Mutating a minibinder against a GspF domain protein

The target was a type II secretion system GspF domain-containing protein from Actinomycetes, possibly a single domain of it.

Target sequence: MATATFEYKVRDKSGQLKTGKLEAETQAQVAMKLKGMGYAPLSITQANAGMSKEITLPGFGKKKVKLKDLAVFSRQFATMINSGLSLLRALSILCDQTENKELARVLAEVRNDIETGSSLSVSMAKHVEVFPPLMVNMCKAGEVGGFLDSVLLQVAS

Starting binder, 89 residues: SSSSSSRRRRLLARALFILGFDLFAAALENDDEEMLEALERAVARRVRLIEADDFDEAREAIRELREEFGDDGEDELRELRERVEEAAR

Backbone model:
């Protein structure tokens, strides 16, 4: 009969994001309550001081890459590409330089996908928890113009 | 004109790429969700203009993006404009 405090994130019928806390015995009870209130649960995470193992929803409740790290990556990536480095070389350098281990792992996966023939934007879109849609679209701009998928690597200086 | 068109597309796409990442990073640093949402729409529109080879409109739209969200980049855009015009000769 032990209850725990759960943090939730839901979307209401109008599409508005709402967050809050509920006490319940299980995550399933929280989900049922939220659905009964007309909300679509996006994330439910146990928040109290219980250090016991808890079930977390995949892709929710854990942030592996900070926005600060993403901003640093973004500025460095754009600078390197503007300087004429190849896409693969820029990604390799950033993979080695990035202090955040999860961002480095994701960059290595993106690099490997590109090496096997995927576009940058498609490869990045696989990691929605790291790369927001705006960033994917900016990379798409480079692909559309032939900037990233062409011989830009042979910089006409 | 295919060589000139391809070169202009590349230059405009590069300008949008660099400007977009700079503004994106600034929005993240300032925790500006409203700017992020506006940038998403603004970048998507400019990509479509470049895809359609509407280079004059794309160039103006990129200039407007810099003025609306940017701090000071008129010199950079002027240099890009000169390079695009030179490539069109």
């Amino acid at each position: 009969m032990a209850t725990a405090t759960f943090e939730y994130k839901v979307r209401d019928k109008s599409g508005q994001l709402k967050t809050g806390k509920l006490e319940a015995e299980t995550q399933a009870q929280v989900a049922m309550k939220l659905k009964g209130m007309g909300y679509a649960p996006l994330s439910i995470t146990q928040a109290n001081a219980g250090m016991s193992k808890e079930i977390t929803l995949p892709g929710f409740g854990k942030k592996k890459v900070k926005l600060k790290d993403l901003a640093v990556f973004s500025r460095q990536f754009a600078t390197m590409i503007n300087s004429g480095l190849s896409l693969l070389r820029a990604l390799s350098i950033l993979c080695d330089q990035t202090e955040n281990k999860e961002l480095a792992r994701v960059l290595a996966e993106v690099r490997n996908d590109i090496e096997t023939g995927s576009s940058l934007s498609v490869s990045m879109a696989k990691h929605v928890e790291v790369f927001p849609p705006l960033m994917v679209n900016m990379c798409k701009a480079g692909e559309v113009g032939g900037f990233l998928d062409s011989v830009l690597l042979q910089v006409a200086s | 004109s295919s060589s000139s068109s391809s070169r202009r597309r590349r230059l405009l796409a590069r300008a949008l790429f660099i400007l977009g990442f700079d503004l994106f990073a600034a929005a993240l640093e300032n925790d500006d969700e409203e700017m992020l949402e506006a940038l998403e729409r603004a970048v998507a529109r400019r990509v479509r203009l470049i895809e359609a080879d509407d280079f004059d409109e794309a160039r103006e739209a990129i200039r407007e993006l810099r003025e609306e969200f940017g701090d000071d980049g008129e010199d950079e855009l002027r240099e890009l404009r000169e390079r695009v015009e030179e490539a069109a000769r």

The site comprised helical target residues from Leu67 to Asn82 and Pro133 to Gly145, plus loop residues including Pro132 and Phe147. The binder faced it mainly with helices 1 and 2. All structures and binding outcomes here were computer predictions, not measurements.

Step 1. D22L/A26R changed helix 1, where Asp22 formed a salt bridge with target Arg75 and Ala26 grazed it. Relative to the starting design, the pair made a better predicted binder and became the current lead. Leu22 packed against target Ala78, while Arg26 put a like charge near Arg75. The new hydrophobic contact may have outweighed the less favorable electrostatics.

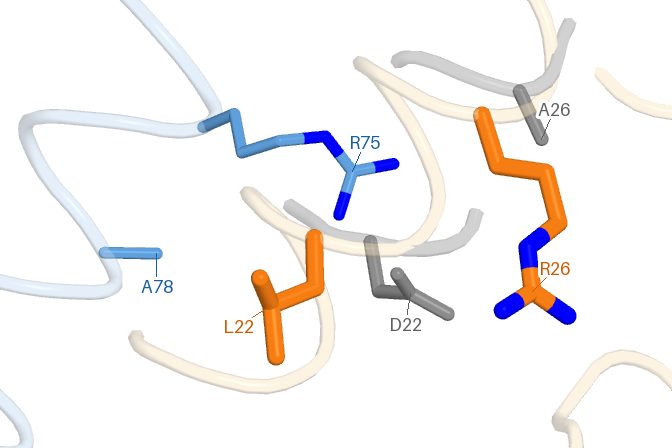
D22L/A26R near target Arg75 and Ala78, with old side chains gray, new ones orange and target residues blue. Dashes in these pictures mark polar contacts in a single prediction; the text follows the consensus of the predictions, so the two can differ.

Step 2. A13F/R14K/L16M/L80M altered Ala13, against target Gly145; Arg14, hydrogen-bonded to the target backbone at Ile81 and Asn82; Leu16, against target Ala141; and Leu80, which brushed target Asn82. Adopting them meant a large predicted loss of binding. Lys14 kept the Ile81 bond but not the Asn82 one, and Met16 had no steady contact. Phe13 still met Gly145, where a ring may have been too bulky.

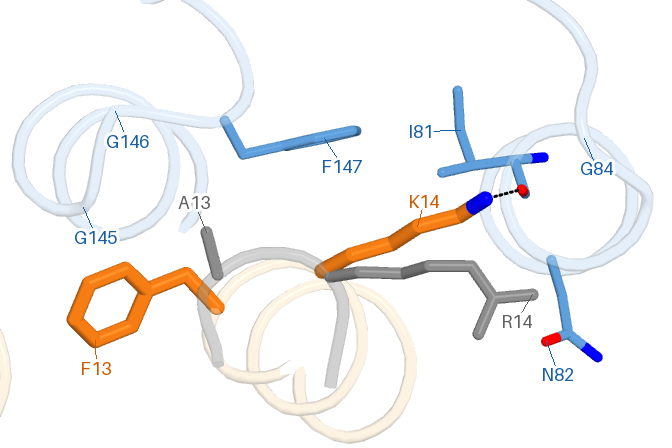
R14K and A13F near target Ile81, Asn82, Gly145 and Phe147, with the old binder laid onto the new pose.

Step 3. R10Y/F17W/L36N replaced Arg10, against target Phe147; Leu36, at the edge of target Leu134; and Phe17, nestled among target Phe77, Ile81, Met138, Cys139, Phe147 and Leu148. Upon mutation, the complex was predicted to form far less readily. No reliable pose emerged, so new contacts could not be read. Tryptophan may have overfilled the hydrophobic pocket.

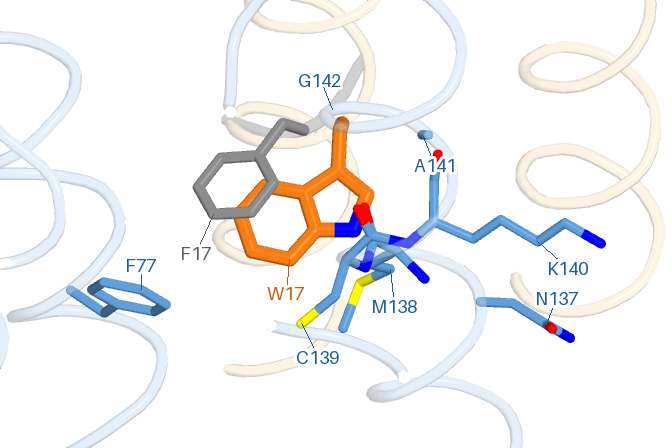
F17W near target Phe77, Met138 and Cys139, with the variant laid onto the earlier pose.

Step 4. I18V/L28Y/L36M changed Ile18, against target Ile81 and Asn82; Leu28, against target Leu70 and Ala71; and the peripheral Leu36. Under these mutations, the modelled interface became much weaker. Val18 met Ala78 and Asn82, Met36 remained peripheral, and Tyr28 reached Leu67, Leu70 and Pro132. Binder Glu74 and Glu76 lost polar links to target Arg75 and Thr79, perhaps because the larger ring shifted the binder.

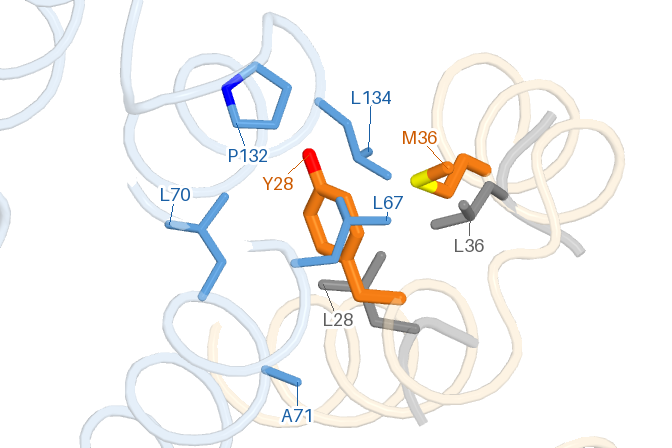
L28Y/L36M near target Leu67, Leu70, Ala71, Pro132 and Leu134.

Step 5. F24Y/E29L/E79R replaced Phe24, which lay on target Ser74, Pro132, Leu134, Met135 and Met138; Glu29, salt-bridged to target Arg75; and Glu79, hydrogen-bonded to target Asn82. So edited, the binder was expected to bind far less strongly. Tyr24 lost Ser74, Leu29 touched Ala71, and Arg79 found no steady partner. Losing the polar links and bringing a hydroxyl to a greasy patch could both have contributed.

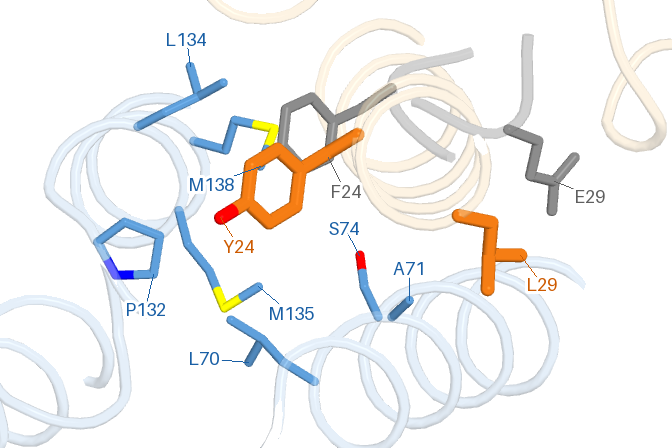
F24Y/E29L near target Ala71, Ser74, Pro132, Leu134, Met135 and Met138.

Step 6. I18V/V43H/R63Q altered Ile18, against target Ile81 and Asn82; Val43 in helix 2, against target Leu134, Asn137 and Met138; and Arg63, which had no steady contact. Once mutated, the binder was predicted to grip more tightly, and it became the current lead. Val18 added Ala78, His43 rested on Met138, and Gln63 stayed clear. Binder Phe24, Glu40 and Arg83 gained contacts with target Leu70, Leu134 and Asn82 respectively, suggesting a subtle reseating. I18V had also appeared in step 4, so its effect probably depended on, or was outweighed by, its companions.

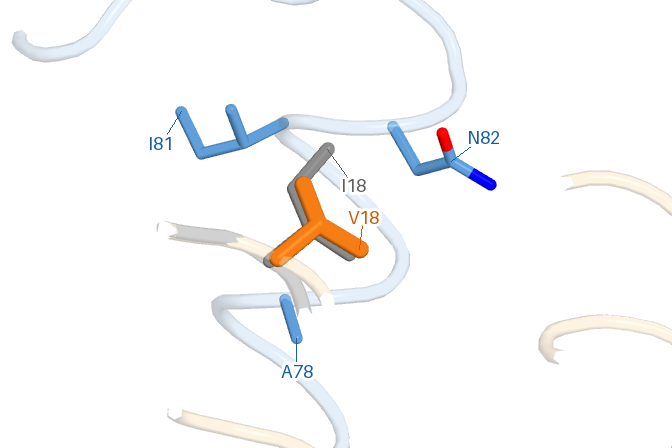
I18V near target Ala78, Ile81 and Asn82, with the old binder laid onto the new pose.

Step 7. A15L/F21M/L28A changed Ala15, which had no steady contact; Phe21, against target Ser74, Phe77, Met135, Met138 and Cys139; and Leu28, against target Leu70 and Ala71. Relative to the current lead, this made a roughly equivalent predicted binder, and it was not kept. Leu15 stayed off the target, Ala28 touched Leu67 and Ala71, and Met21 retained most of the ring's partners. Flexible, nonpolar methionine apparently could stand in for phenylalanine.

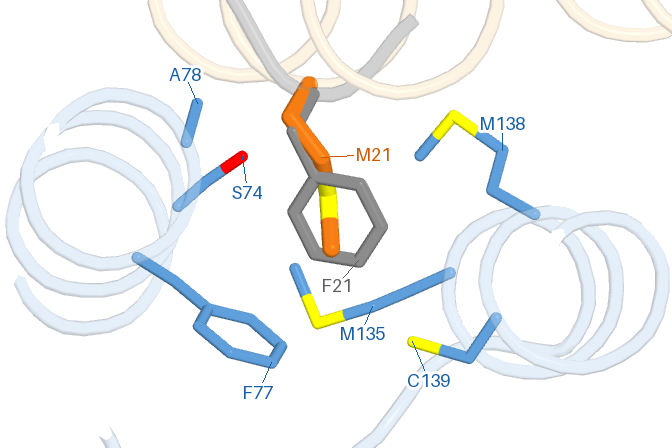
F21M near target Ser74, Phe77, Met135, Met138 and Cys139.

Step 8. V18T/R83E replaced Val18, against target Ala78, Ile81 and Asn82, and Arg83 in helix 4, which hydrogen-bonded to that asparagine's side chain and backbone. Taking these on brought a steep loss of computed binding. Thr18 hydrogen-bonded to Asn82 but left Ala78 and Ile81, while Glu83 scarcely reached Asn82. The new bond probably could not repay the lost packing and arginine bonds.

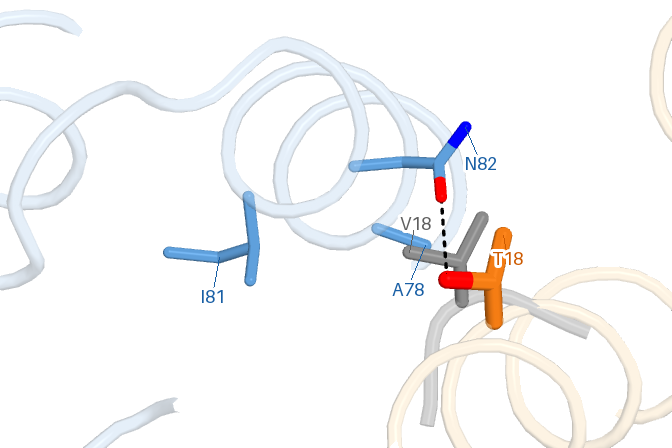
V18T near target Ala78, Ile81 and Asn82.

Step 9. R14K/G20A/F21M/L36Y changed Arg14, bonded to the target backbone at Ile81 and Asn82; Phe21, in its hydrophobic patch; and Gly20 and Leu36, which only skimmed target Met138 and Leu134 respectively. Upon mutation, the modelled complex formed more readily, and this became the current lead. Lys14 kept the Ile81 bond, Met21 covered Ser74, Ala78, Met135 and Met138, and Ala20 packed against Met138. Tyr36 lay on Pro132 and Leu134 and hydrogen-bonded to the latter's backbone. The added contacts at 20 and 36, and alanine's preference for helices, were plausible causes, though none was isolated.

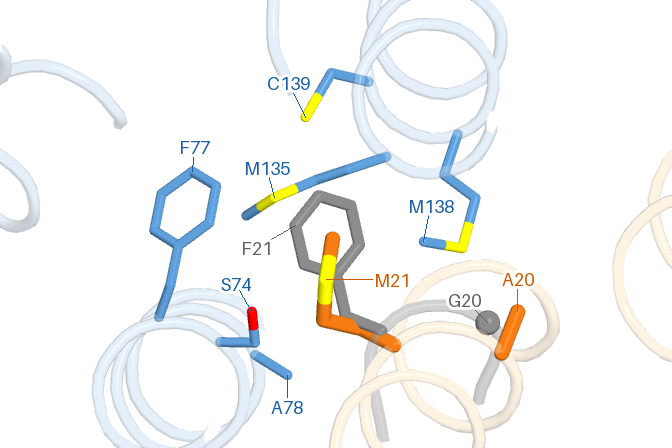
F21M and G20A near target Ser74, Ala78, Met135 and Met138.

Step 10. E40K/R89Q altered Glu40, against target Leu134, and the terminal Arg89, which had no steady contact. Under this pair, the predicted interface was neither clearly stronger nor weaker, and the current lead stood. Lys40 still met Leu134 and Gln89 remained free. The contact at 40 likely used the side chain's long carbon stem rather than its charge.

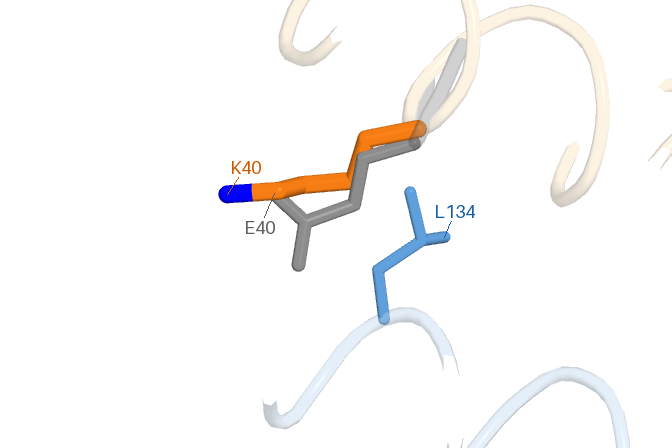
E40K beside target Leu134.

Step 11. A13V/E29K/L39P/R81E replaced Ala13, against target Phe147; Glu29, now only grazing target Ala71 and Arg75; Leu39, against target Leu134; and Arg81, with no steady contact. Edited this way, the binder was predicted to bind much less strongly. It had no dependable pose. Proline, which lacks a backbone NH, may have disrupted helix 2, and Lys29 may have repelled Arg75.

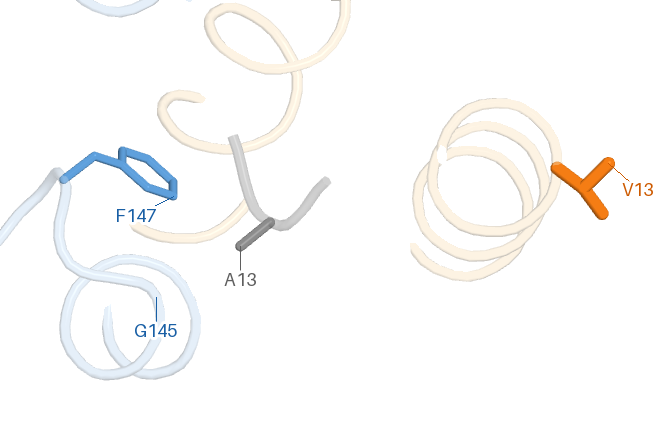
A13V near target Gly145 and Phe147, with the variant laid onto the earlier pose.

Step 12. K14R/F17Y/E29D changed Lys14, bonded to the backbone of target Ile81; Phe17, in its pocket; and Glu29, near target Arg75. Once these were made, the expected grip was far looser. Arg14 lost the backbone bond and Tyr17 lost Ile81, although Asp29 formed a salt bridge with Arg75. Earlier leads had carried Arg14, so a hydroxyl in the nonpolar pocket seemed the likelier cause.

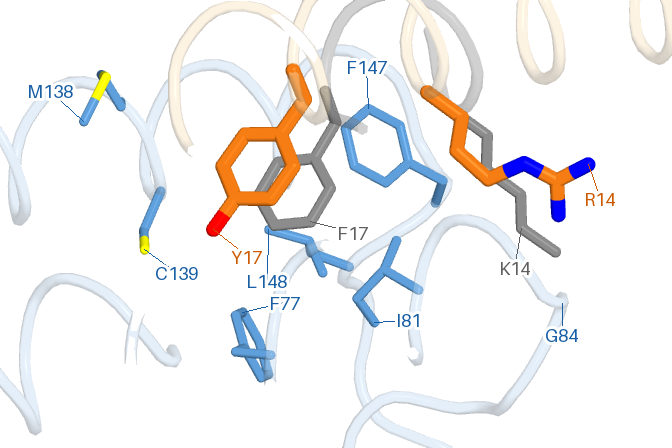
F17Y and K14R near target Phe77, Ile81, Met138, Phe147 and Leu148.

Step 13. A13F/E40V/H43M/E51F altered Ala13, Glu40 and His43, against target Phe147, Leu134 and Met138 respectively, and Glu51, which brushed target Val144. Relative to the current lead, this made a far poorer predicted binder. The first three kept their partners, Met43 added Leu134, and Phe51 packed against Val144. However, binder Phe17 lost Ile81 and Tyr36 lost its hydrogen bond. As in step 2, bulk at 13 may have displaced helix 1.

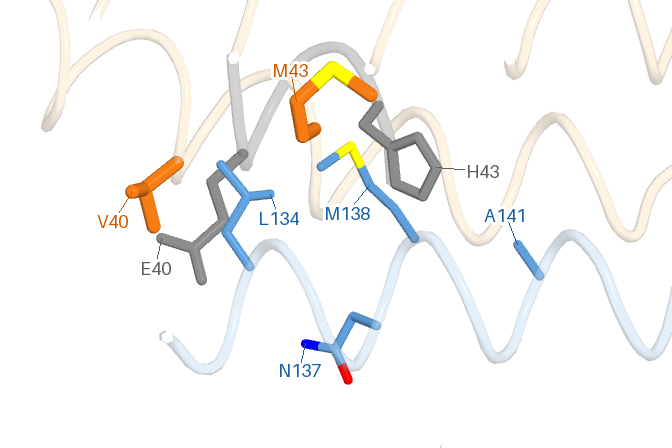
H43M and E40V near target Leu134, Asn137, Met138 and Ala141.

Step 14. D31V/V47W/A87W replaced loop residue Asp31, which skimmed target Leu67; Val47, against target Ala141; and Ala87, with no steady contact. Accepting them meant a large loss of modelled binding. Trp47 touched both Ala141 and Val144, while Val31 and Trp87 added nothing. The contacts did not explain the drop.

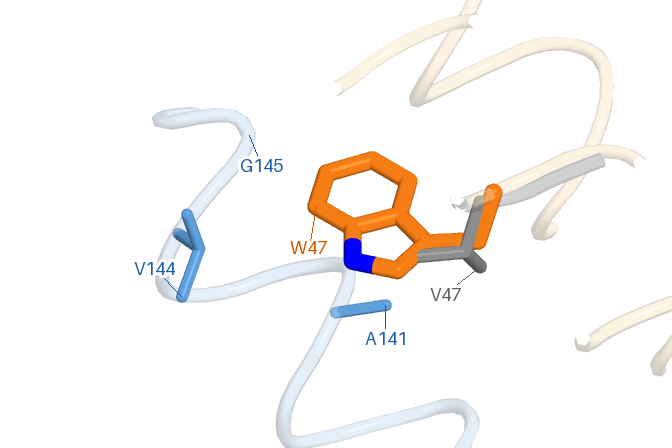
V47W near target Ala141, Val144 and Gly145.

Step 15. F17V/L22F changed the pocket-filling Phe17 and Leu22, which now lay along target Arg75. Upon mutation, the complex was predicted to form much less readily. Phe22 touched Arg75 and Ala78, but Val17 reached only Ala141 and Phe147. Valine probably left the pocket largely empty, which packing at the rim could not offset.

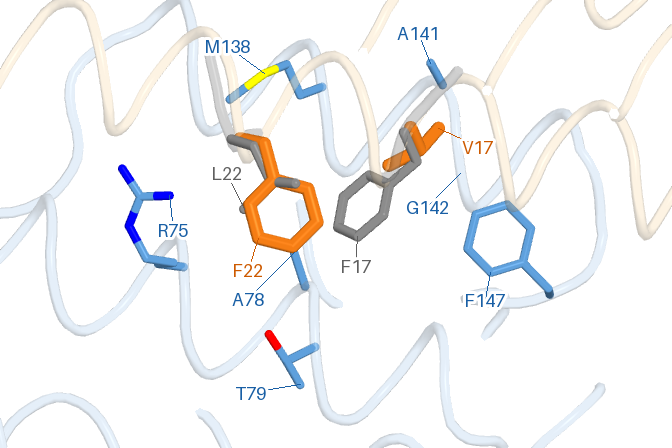
F17V/L22F near target Arg75, Ala78, Ala141 and Phe147.

Step 16. M21F/E29R/L39F altered Met21, against target Ser74, Ala78, Met135 and Met138; Glu29, near target Arg75; and Leu39, against target Leu134. Under these mutations, the computed interface became far weaker. Phe21 regained Phe77 and Cys139, Phe39 added Met138, and Arg29 put a like charge beside Arg75. Binder Phe17 lost Met138 and Tyr36 lost Pro132. Since earlier leads had carried Phe21, repulsion at 29 or crowding around Met138 seemed likelier than the ring alone.

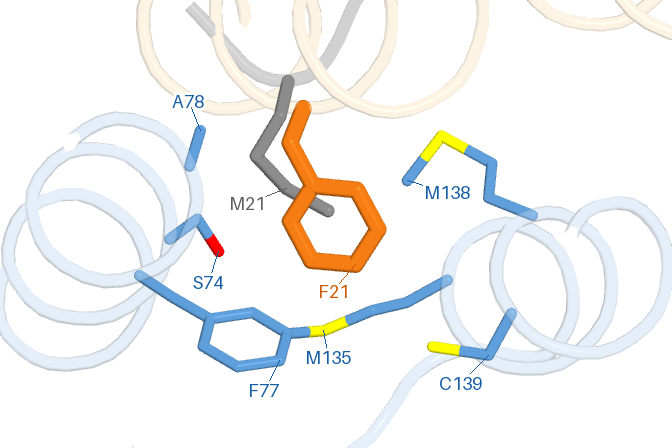
M21F near target Ser74, Phe77, Met135, Met138 and Cys139.

The best design came from step 9 and carried R14K/I18V/G20A/F21M/D22L/A26R/L36Y/V43H/R63Q. It was predicted to bind far better than the starting design, with a confidently modelled interface.

Final sequence: SSSSSSRRRRLLAKALFVLAMLLFARALENDDEEMYEALERAHARRVRLIEADDFDEAREAIQELREEFGDDGEDELRELRERVEEAAR

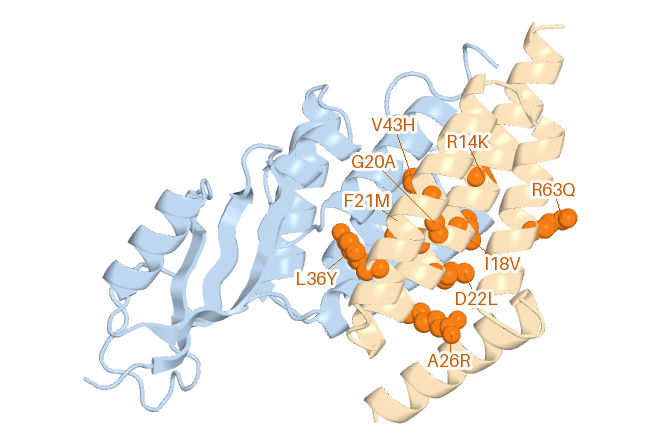
The final complex, with the target pale blue, the binder pale orange and the side chains that differ from the start as orange spheres.

For this target, the predictions favored a hydrophobic face on binder helix 1. Phe17 filled the pocket around target Phe77, Ile81 and Phe147, Met21 or Phe21 covered target Met135 and Met138, and Phe24 spanned target Leu70 to Leu134. Around them, the preferred design had small alanines at 13 and 20, aliphatic residues at 18, 22 and 28, and Lys14 bonded to the backbone of target Ile81. On helix 2, Tyr36 supplied packing and a hydrogen bond at target Leu134, supported by Leu39, His43 and Val47, while position 40 accepted a long side chain of either charge.

The predictions disfavored variants that resized Phe17, enlarged Ala13, added a hydroxyl at 17, 18 or 24, put large rings at 28, 39 or 47, placed proline in helix 2, or set a positive charge at 29 near target Arg75. Every mutation came with others, so these remained inferences from combinations.